Researcher: The target is beta-N-acetylhexosaminidase from Alphaproteobacteria: MNNYAIVIGIKGVLLKESEKDYLIKFKPIGVILFKRNISNKTQVIALIKDIKTILGSNSIIMVDQEGGKVSRLNEKIWPNYPPANYFGKIALKDLKTAKKETFNNYYSIGKELYKLGFSYNCAPVLDLSIKNSNNVIGSRSFSSNPKIVRLLGYEACKGLIKAKIKPVIKHIPGHGRSKDDSHKKLPEINLSFSELKDDFFPFKKLNNIHSAMTAHIKYKKLDNYNSATHSKIIIGEIIRNKLGFKGILFSDDICMKALKGSYFARAKKAINAGCDIILHCQPNLKYIIKSTLGAGKISKELEKKLIK

The starting minibinder is: MSEEEKEEKLLEELMKDLEAEFKAIVEKFKDSLAGLKMIKSLIEEDIEAVENKKIRKELKKFFKKMMKKNKNFKGL

Structure prediction before any mutation:
């Protein structure tokens, strides 16, 4: 494969000529779509076909369809899919019903995404719901109970997989405990490995999970310098070794304003730290080109993971 | 580590990043005058974003030196 190891965002509901030129010249491995790119079923099907005509039928077409507050499919046209915490609340009373409803919900999401032409969904969230944390996660989390998050998260993955959509679990190794997303600096967690065992548990040794997305969080007692996205220590020792994640590792969006450095450097350092694919969500082509060059070409190891 | 040592270490990291970016962009755009002008502009934006005036000045010097050594930038 001769693709660049990056998934990029686009501006609107149609490919601009400059975006077509970029896709032809660089051949990123995929594209991520947002609400700004989706107006109706016919339109988004046509947009995805246009992307696949340039990148090929096996290109990654990605979306964040979590349900609840993070939903790119317009509620006027598509079903109102519940947030993850809806299922977590059911689990407190009846775990069997919660598992069944979680599976069915994400199977329904997956069937619709597959019909539209998507291949990846950035769900489920496996972060814990923690009191006194920032509101960024909140209802996006299944529960404060790590066993419930793991069980329902796995059902969500199975539902998506049955619908032929690859789940991307997030945000590894755990975002739920971070406090206040200020956008001015990276969120930090100042807890030891043992104090974070519950945060790690939902991600640990999940069989047949193809993909995960890193947290843009600095875990100071594990790596005092780098967020998980840029940390050889966190990716190598925690994510790959202790948690046993062997799949494709996406960076979270490197356009986050709290990140420092040029887009080239952000992308290159994430790849060097052990991310397999860079995510660049903002549709500014000159910055996308910087990130694309920093990400570089798909490695032979990534190519093997993509075939599986 | 002293402030001078921290500045020197940061400059070394930024020069390494800049050199890697320059080589990658030149490799991809060497056959296009518009691409080469874009390369210059993209790198200048990165350098201007550096907050430390001393480091920014040294990066400008380093970039100018790299452009002079590359035939494709002659006269730019």
């Amino acid at each position: 494969m001769n693709n660049y190891a990056i998934v990029i965002g686009i501006k609107g509901v149609l490919l601009k000529e400059s975006e077509k030129d970029y896709l032809i010249k660089f051949k990123p491995i995929g594209v991520i779509l947002f609400k700004r790119n989706i107006s109706n079923k016919t339109q988004v099907i046509a947009l995805i076909k246009d992307i696949k005509t340039i990148l090929g039928s096996n290109s990654i077409i990605m979306v964040d369809q979590e349900g609840g507050k993070v939903s790119r499919l317009n509620e006027k046209i598509w079903p109102n899919y519940p947030p993850a915490n809806y299922f977590g609340k059911i689990a407190l009373k009846d775990l069997k019903t919660a598992k069944k409803e979680t599976f069915n919900n994400y199977y329904s999401i997956g069937k619709e995404l597959y019909k539209l032409g998507f291949s990846y969904n950035c769900a489920p969230v496996l972060d814990l719901s923690i009191k006194n944390s920032n509101n960024v996660i909140g209802s996006r989390s299944f529960s404060s109970n790590p066993k419930i998050v793991r069980l329902l998260g796995y059902e969500a993955c199975k539902g998506l997989i049955k619908a032929k959509i690859k789940p991307v679990i997030k945000h590894i190794p755990g975002h739920g405990r971070s406090k206040d997303d200020s956008h001015k600096k990276l969120p930090e967690i100042n807890l030891s490995f043992s104090e974070l065992k519950d945060d790690f548990f939902p991600f640990k040794k999940l069989n047949n999970i193809h993909s995960a997305m890193t947290a843009h969080i600095k875990y100071k007692k594990l790596d005092n310098y780098n967020s998980a996205t840029h940390s050889k220590i966190i990716i190598g020792e925690i994510i790959r070794n202790k948690l046993g994640f062997k799949g494709i590792l996406f960076s979270d969006d490197i356009c986050m304003k709290a990140l420092k450095g040029s887009y080239f450097a952000r992308a290159k350092k994430a790849i060097n730290a052990g991310c397999d694919i860079i995510l660049h969500c903002q549709p500014n082509l000159k910055y996308i080109i910087k990130s694309t060059l920093g990400a570089g070409k798909i490695s032979k190891e990534l190519e093997k993971k993509l075939i599986k | 580590m002293s402030e001078e040592e921290k500045e020197e270490k940061l400059l070394e990291e930024l020069m390494k990043d800049l050199e890697a970016e320059f080589k990658a962009i030149v490799e991809k755009f060497k056959d296009s005058l518009a691409g080469l002008k874009m390369i210059k502009s993209l790198i200048e934006e990165d350098i201007e974003a550096v907050e430390n005036k001393k480091i920014r000045k040294e990066l400008k010097k380093f970039f100018k030196k790299m452009m002079k050594k590359n035939k494709n930038f002659k006269g730019l």

Modeller: Every structure and outcome here is a computed prediction, with nothing measured in a lab.

Researcher: The first mutant combines F29V and D46N. The binder's F29 rests against target K25, F26 and I289, while its D46 touches target S262 and forms a salt bridge with K290. What happens?

Modeller: It ranks far lower, so the start remains the working design. The mutant cannot be placed reliably on the target. Shrinking the ring and neutralizing the acid could each hurt, but their effects can't be separated.

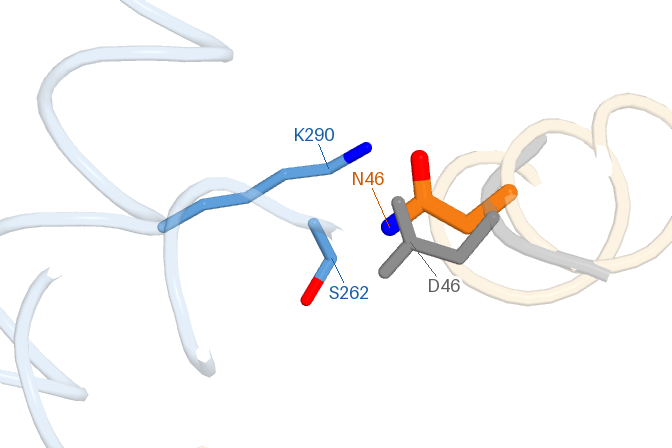
D46N overlaid on the earlier pose near target S262 and K290, with the old side chain gray, the new one orange and target residues blue. These views use one predicted model apiece and draw its polar contacts as dashes; the discussion ignores those that don't recur across predictions.

Researcher: What about K28S, in helix 1? That lysine lies against target K25, F26 and L293 and hydrogen-bonds to the K25 backbone.

Modeller: This comes out ahead in the prediction and becomes the working design. Serine has just a backbone hydrogen bond with target K25. Binder E21 gains a salt bridge to target K290, while binder E45 loses its bridges to K286 and K290, and binder I25 leaves target L293. Removing a positive charge may suit this lysine-rich surface.

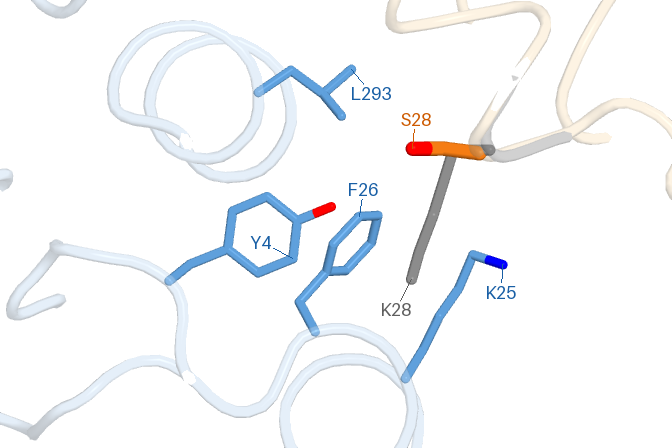
K28S beside target Y4, K25, F26 and L293.

Researcher: And I43V, in helix 2, where the isoleucine only grazes target K290?

Modeller: It scores above the working design and is carried forward. Valine grazes the same lysine, and binder E21 now also presses against it. The smaller side chain may let the helices settle differently.

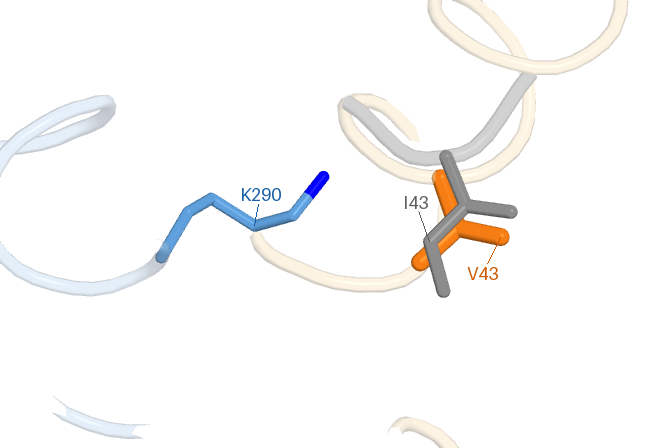
I43V near target K290.

Researcher: Next are I39M and K69N. Binder I39, in helix 2, brushes target I289, and K69, in helix 3, has no lasting target contact.

Modeller: The pair ranks far higher, and both swaps join the working design. M39 nestles against target I289 and K290, while N69 stays uninvolved. Flexible methionine plausibly fills space that branched isoleucine cannot reach, though neither swap is tested alone.

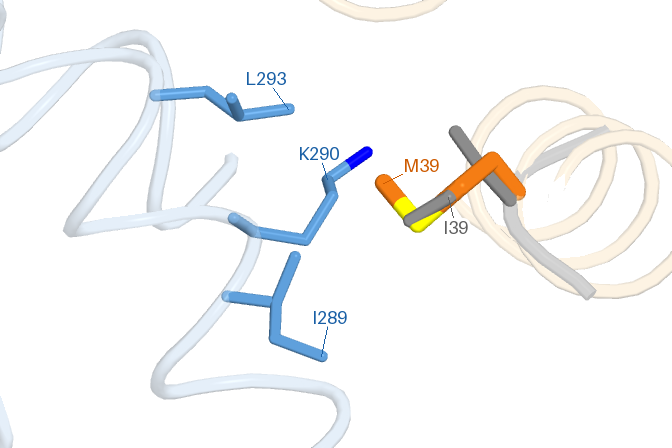
I39M with target I289, K290 and L293.

Researcher: How do E21Y and V43M fare? Binder E21, in helix 1, touches target F264 and forms that bridge to K290, which binder V43 only skims.

Modeller: They underperform by a wide margin in silico and are dropped. Y21 meets target F264 and L293 but cannot keep the salt bridge. M43 makes no stable contact, and binder E45 loses a hydrogen bond to target Y287. The missing charge pair is a likely cause, although M43 may contribute.

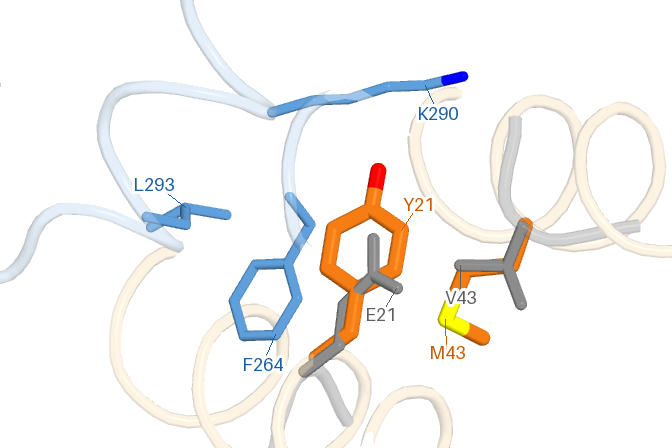
E21Y and V43M with target F264, K290 and L293.

Researcher: What does F29W do? It enlarges the helix 1 ring lying against target K25, F26 and I289.

Modeller: It makes a poorer predicted binder, so F29 stays. Tryptophan keeps those neighbors and adds target L293, so the contacts don't explain the drop. Perhaps the larger ring fits less comfortably.

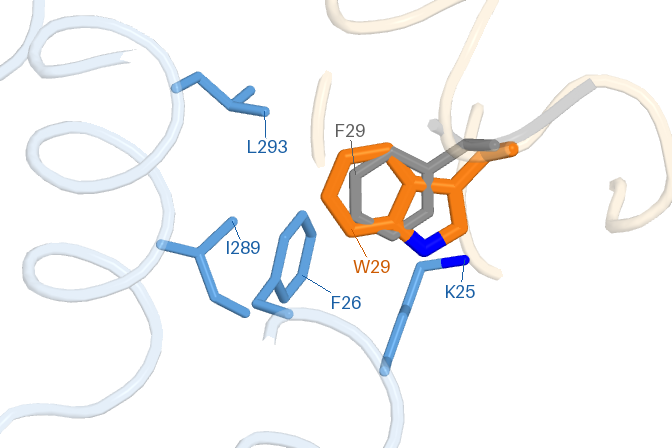
F29W among target K25, F26, I289 and L293.

Researcher: Take A24I with M38L. Binder A24, in helix 1, sits against target L293, and binder M38, in helix 2, against target K286.

Modeller: That mutant scores far below the working design and is set aside. I24 reaches target F264 as well as L293, but L38 lets go of K286. Binder A20 also loses its packing with target F264, and binder E21 with target K290. Isoleucine may wedge the surfaces apart, or leucine may lack reach.

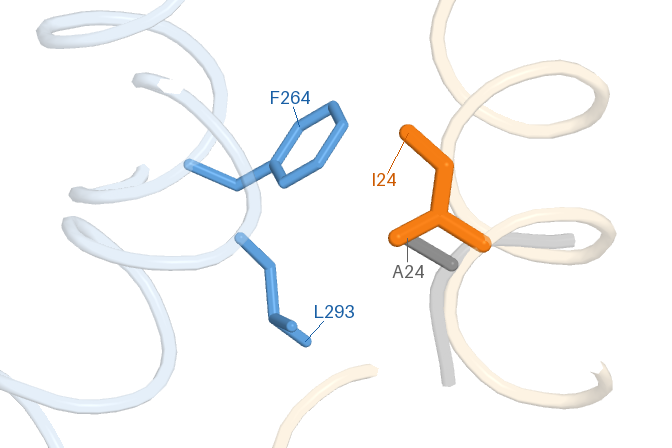
A24I beside target F264 and L293.

Researcher: And D17W with E45R? In helix 1, D17 lightly touches target F264, A265 and K268. In helix 2, E45 hydrogen-bonds to target Y287.

Modeller: They come out far behind in the prediction, and neither is kept. No dependable binding arrangement emerges. Both swaps remove an acid facing a lysine-rich site, and arginine adds positive charge, so electrostatics may be responsible, as may tryptophan's bulk.

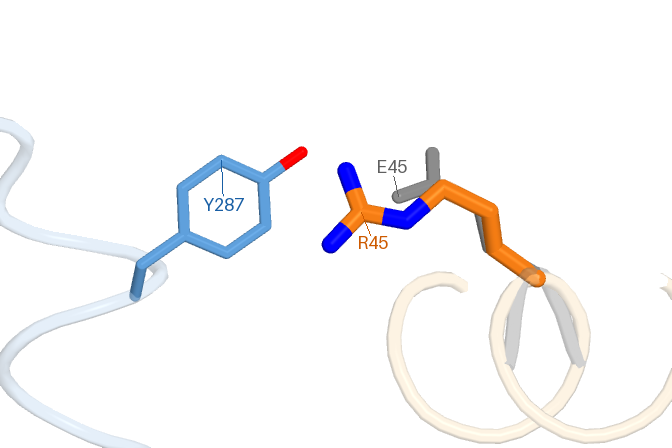
E45R overlaid on the earlier pose, near target Y287.

Researcher: What if F29H puts histidine where phenylalanine meets target K25, F26 and I289?

Modeller: It ranks far lower, and F29 is retained. Histidine only brushes those residues, and binder E45 loses its bond to target Y287. A smaller, more polar ring probably covers this greasy patch poorly. Together with tryptophan's result, that suggests both size and hydrophobicity matter.

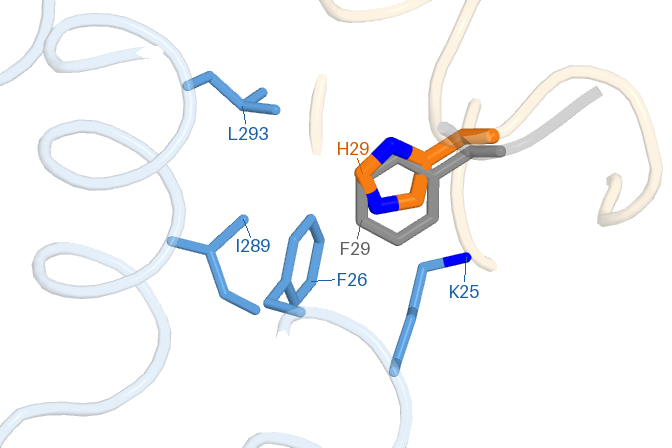
F29H among target K25, F26, I289 and L293.

Researcher: How about K16G, at a helix 1 position with no persistent target contact?

Modeller: The prediction is about level, so the working design stands. Glycine makes no lasting contact either. It often destabilizes helices, but no cost shows here.

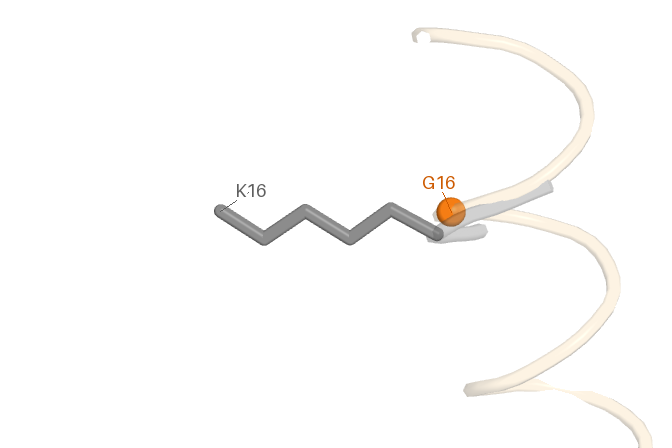
K16G, with no target residue close enough to draw.

Researcher: And K68R? This helix 3 lysine doesn't engage the target.

Modeller: It ranks about the same and is not adopted. Arginine keeps the charge and also stays off the interface, which probably explains the tie.

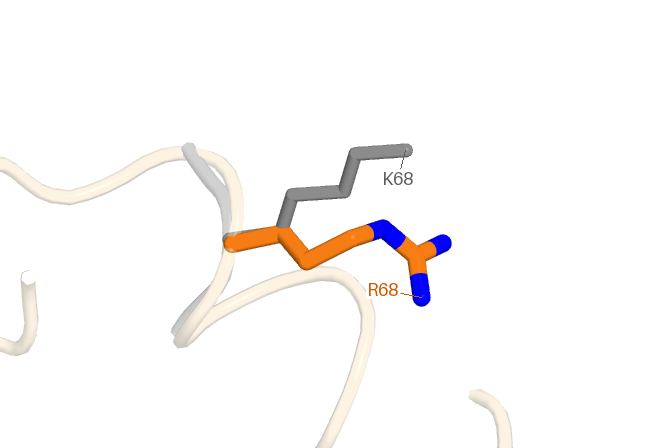
K68R, with no target residue within drawing range.

Researcher: L42E puts an acid in helix 2, where leucine lies along target K286 and K290. How does it compare?

Modeller: It underperforms in silico, so L42 stays. E42 still lies along both lysines, forms salt bridges with them and adds a backbone hydrogen bond with K290. However, binder E21 loses its packing and bridge to target K290, and binder E45 its bond to target Y287. The new acid may compete with E21, and a nonpolar side chain may better suit the lysines' hydrocarbon stems.

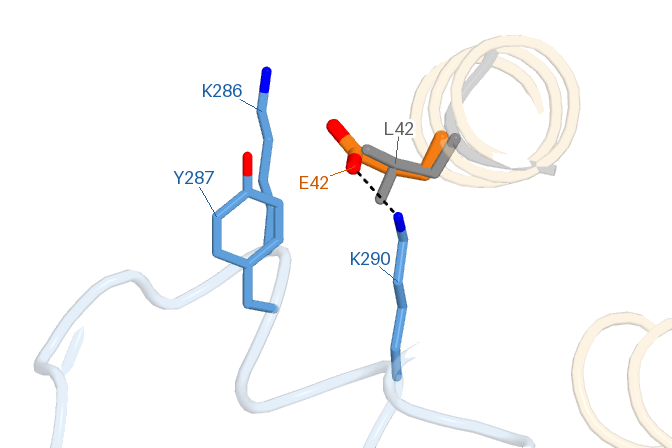
L42E with target K286, Y287 and K290.

Researcher: What of S28D with D46H? Binder S28 has the backbone hydrogen bond with target K25, and binder D46 touches target S262 and pairs with K290.

Modeller: This is a far poorer predicted binder and is discarded. Its position on the target is too uncertain to read contacts from. Losing the acid at 46 is a suspect, since the D46N mutant also falls sharply, but each comes with another swap.

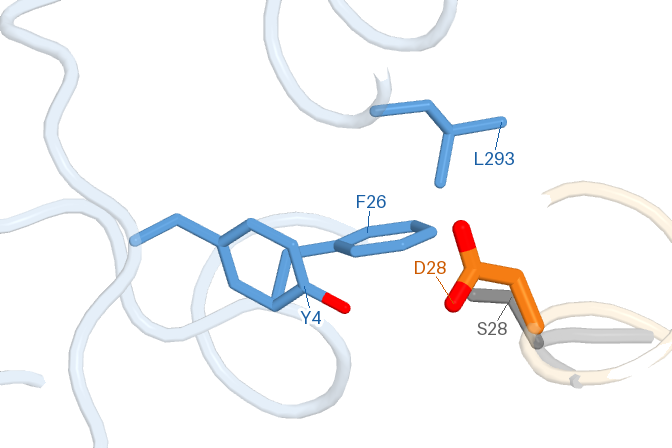
S28D overlaid on the earlier pose, near target Y4, F26 and L293.

Researcher: And E21I alone, replacing the glutamate that touches target F264 and pairs with K290?

Modeller: It scores far below the working design, which keeps E21. The model finds no trustworthy placement. Like tyrosine, isoleucine cannot form a salt bridge, which supports the inference that this charge pair matters.

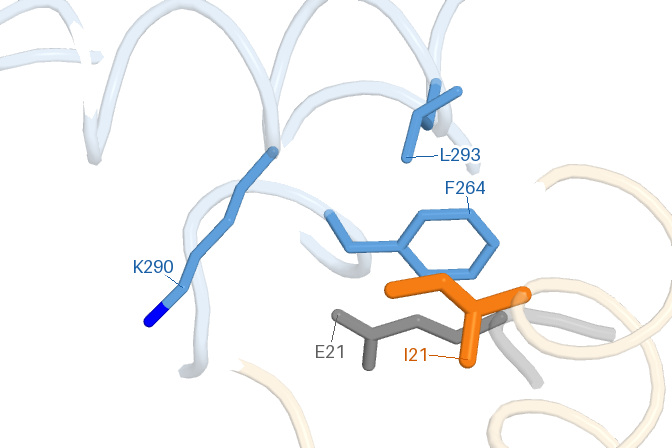
E21I with target F264, K290 and L293.

Researcher: What does L42M do in place of the leucine against target K286 and K290?

Modeller: It comes out roughly even, and leucine is kept. Methionine touches both lysines plus target Y287, while binder E45 loses its bond to that tyrosine. Either nonpolar side chain seems to serve here.

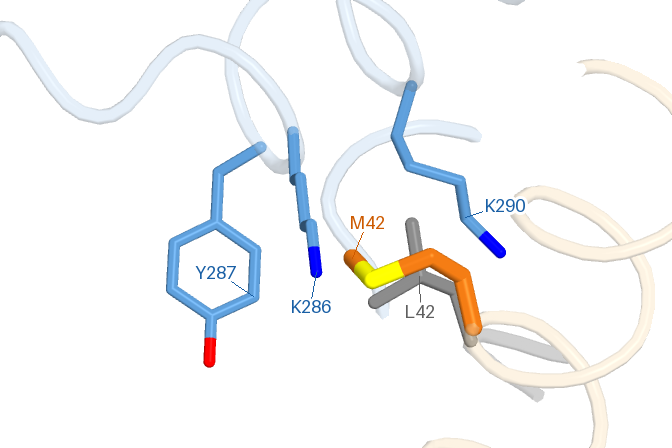
L42M beside target K286, Y287 and K290.

Researcher: And K57R, at a helix 3 lysine with no regular partner on the target?

Modeller: The ranking is essentially unchanged, so the swap is left out. Arginine finds no partner either, so this conservative change presumably leaves the interface alone.

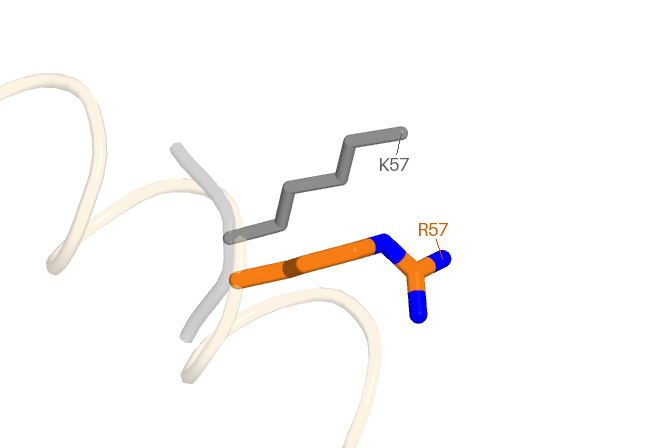
K57R, with no target residue near enough to show.

Researcher: Which design is best overall?

Modeller: The one carrying K28S, I39M, I43V and K69N, which ranks far higher than the start and has a confidently predicted interface: MSEEEKEEKLLEELMKDLEAEFKAIVESFKDSLAGLKMMKSLVEEDIEAVENKKIRKELKKFFKKMMKNNKNFKGL

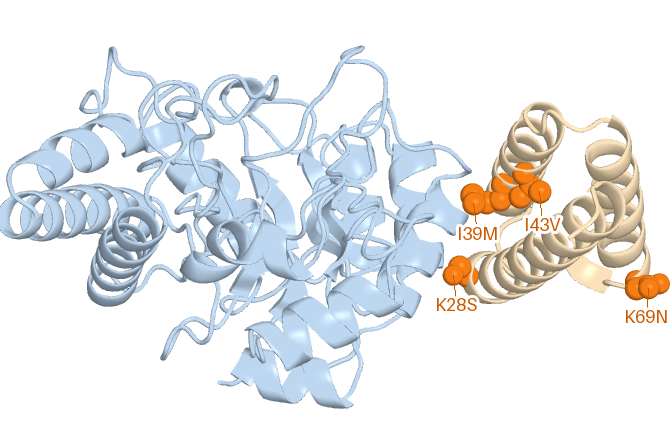
The final complex, with the target pale blue, the binder pale orange and side chains that differ from the start as orange spheres.

Researcher: So what does this target want from a binder?

Modeller: The predictions favor snug nonpolar packing and well-placed acids on helices 1 and 2. Binder E21 and D46 both pair with target K290, with the clearer evidence for E21, and binder E45 hydrogen-bonds to target Y287. Phenylalanine at binder position 29 suits the target's K25, F26 and I289 patch, and serine is preferred to lysine at 28.

On helix 2, they favor leucine or methionine at 42 and valine over isoleucine at 43. Paired swaps more tentatively support methionines at 38 and 39, against target K286, I289 and K290. On helix 1, small alanines at 20 and 24 sit close to target F264, K268 and L293.

The predictions argue against removing the interface acids, putting a larger or more polar ring at 29, or adding an acid at 42, where new salt bridges come at the expense of existing contacts. Single swaps away from the interface, at 16, 57 and 68, make little predicted difference.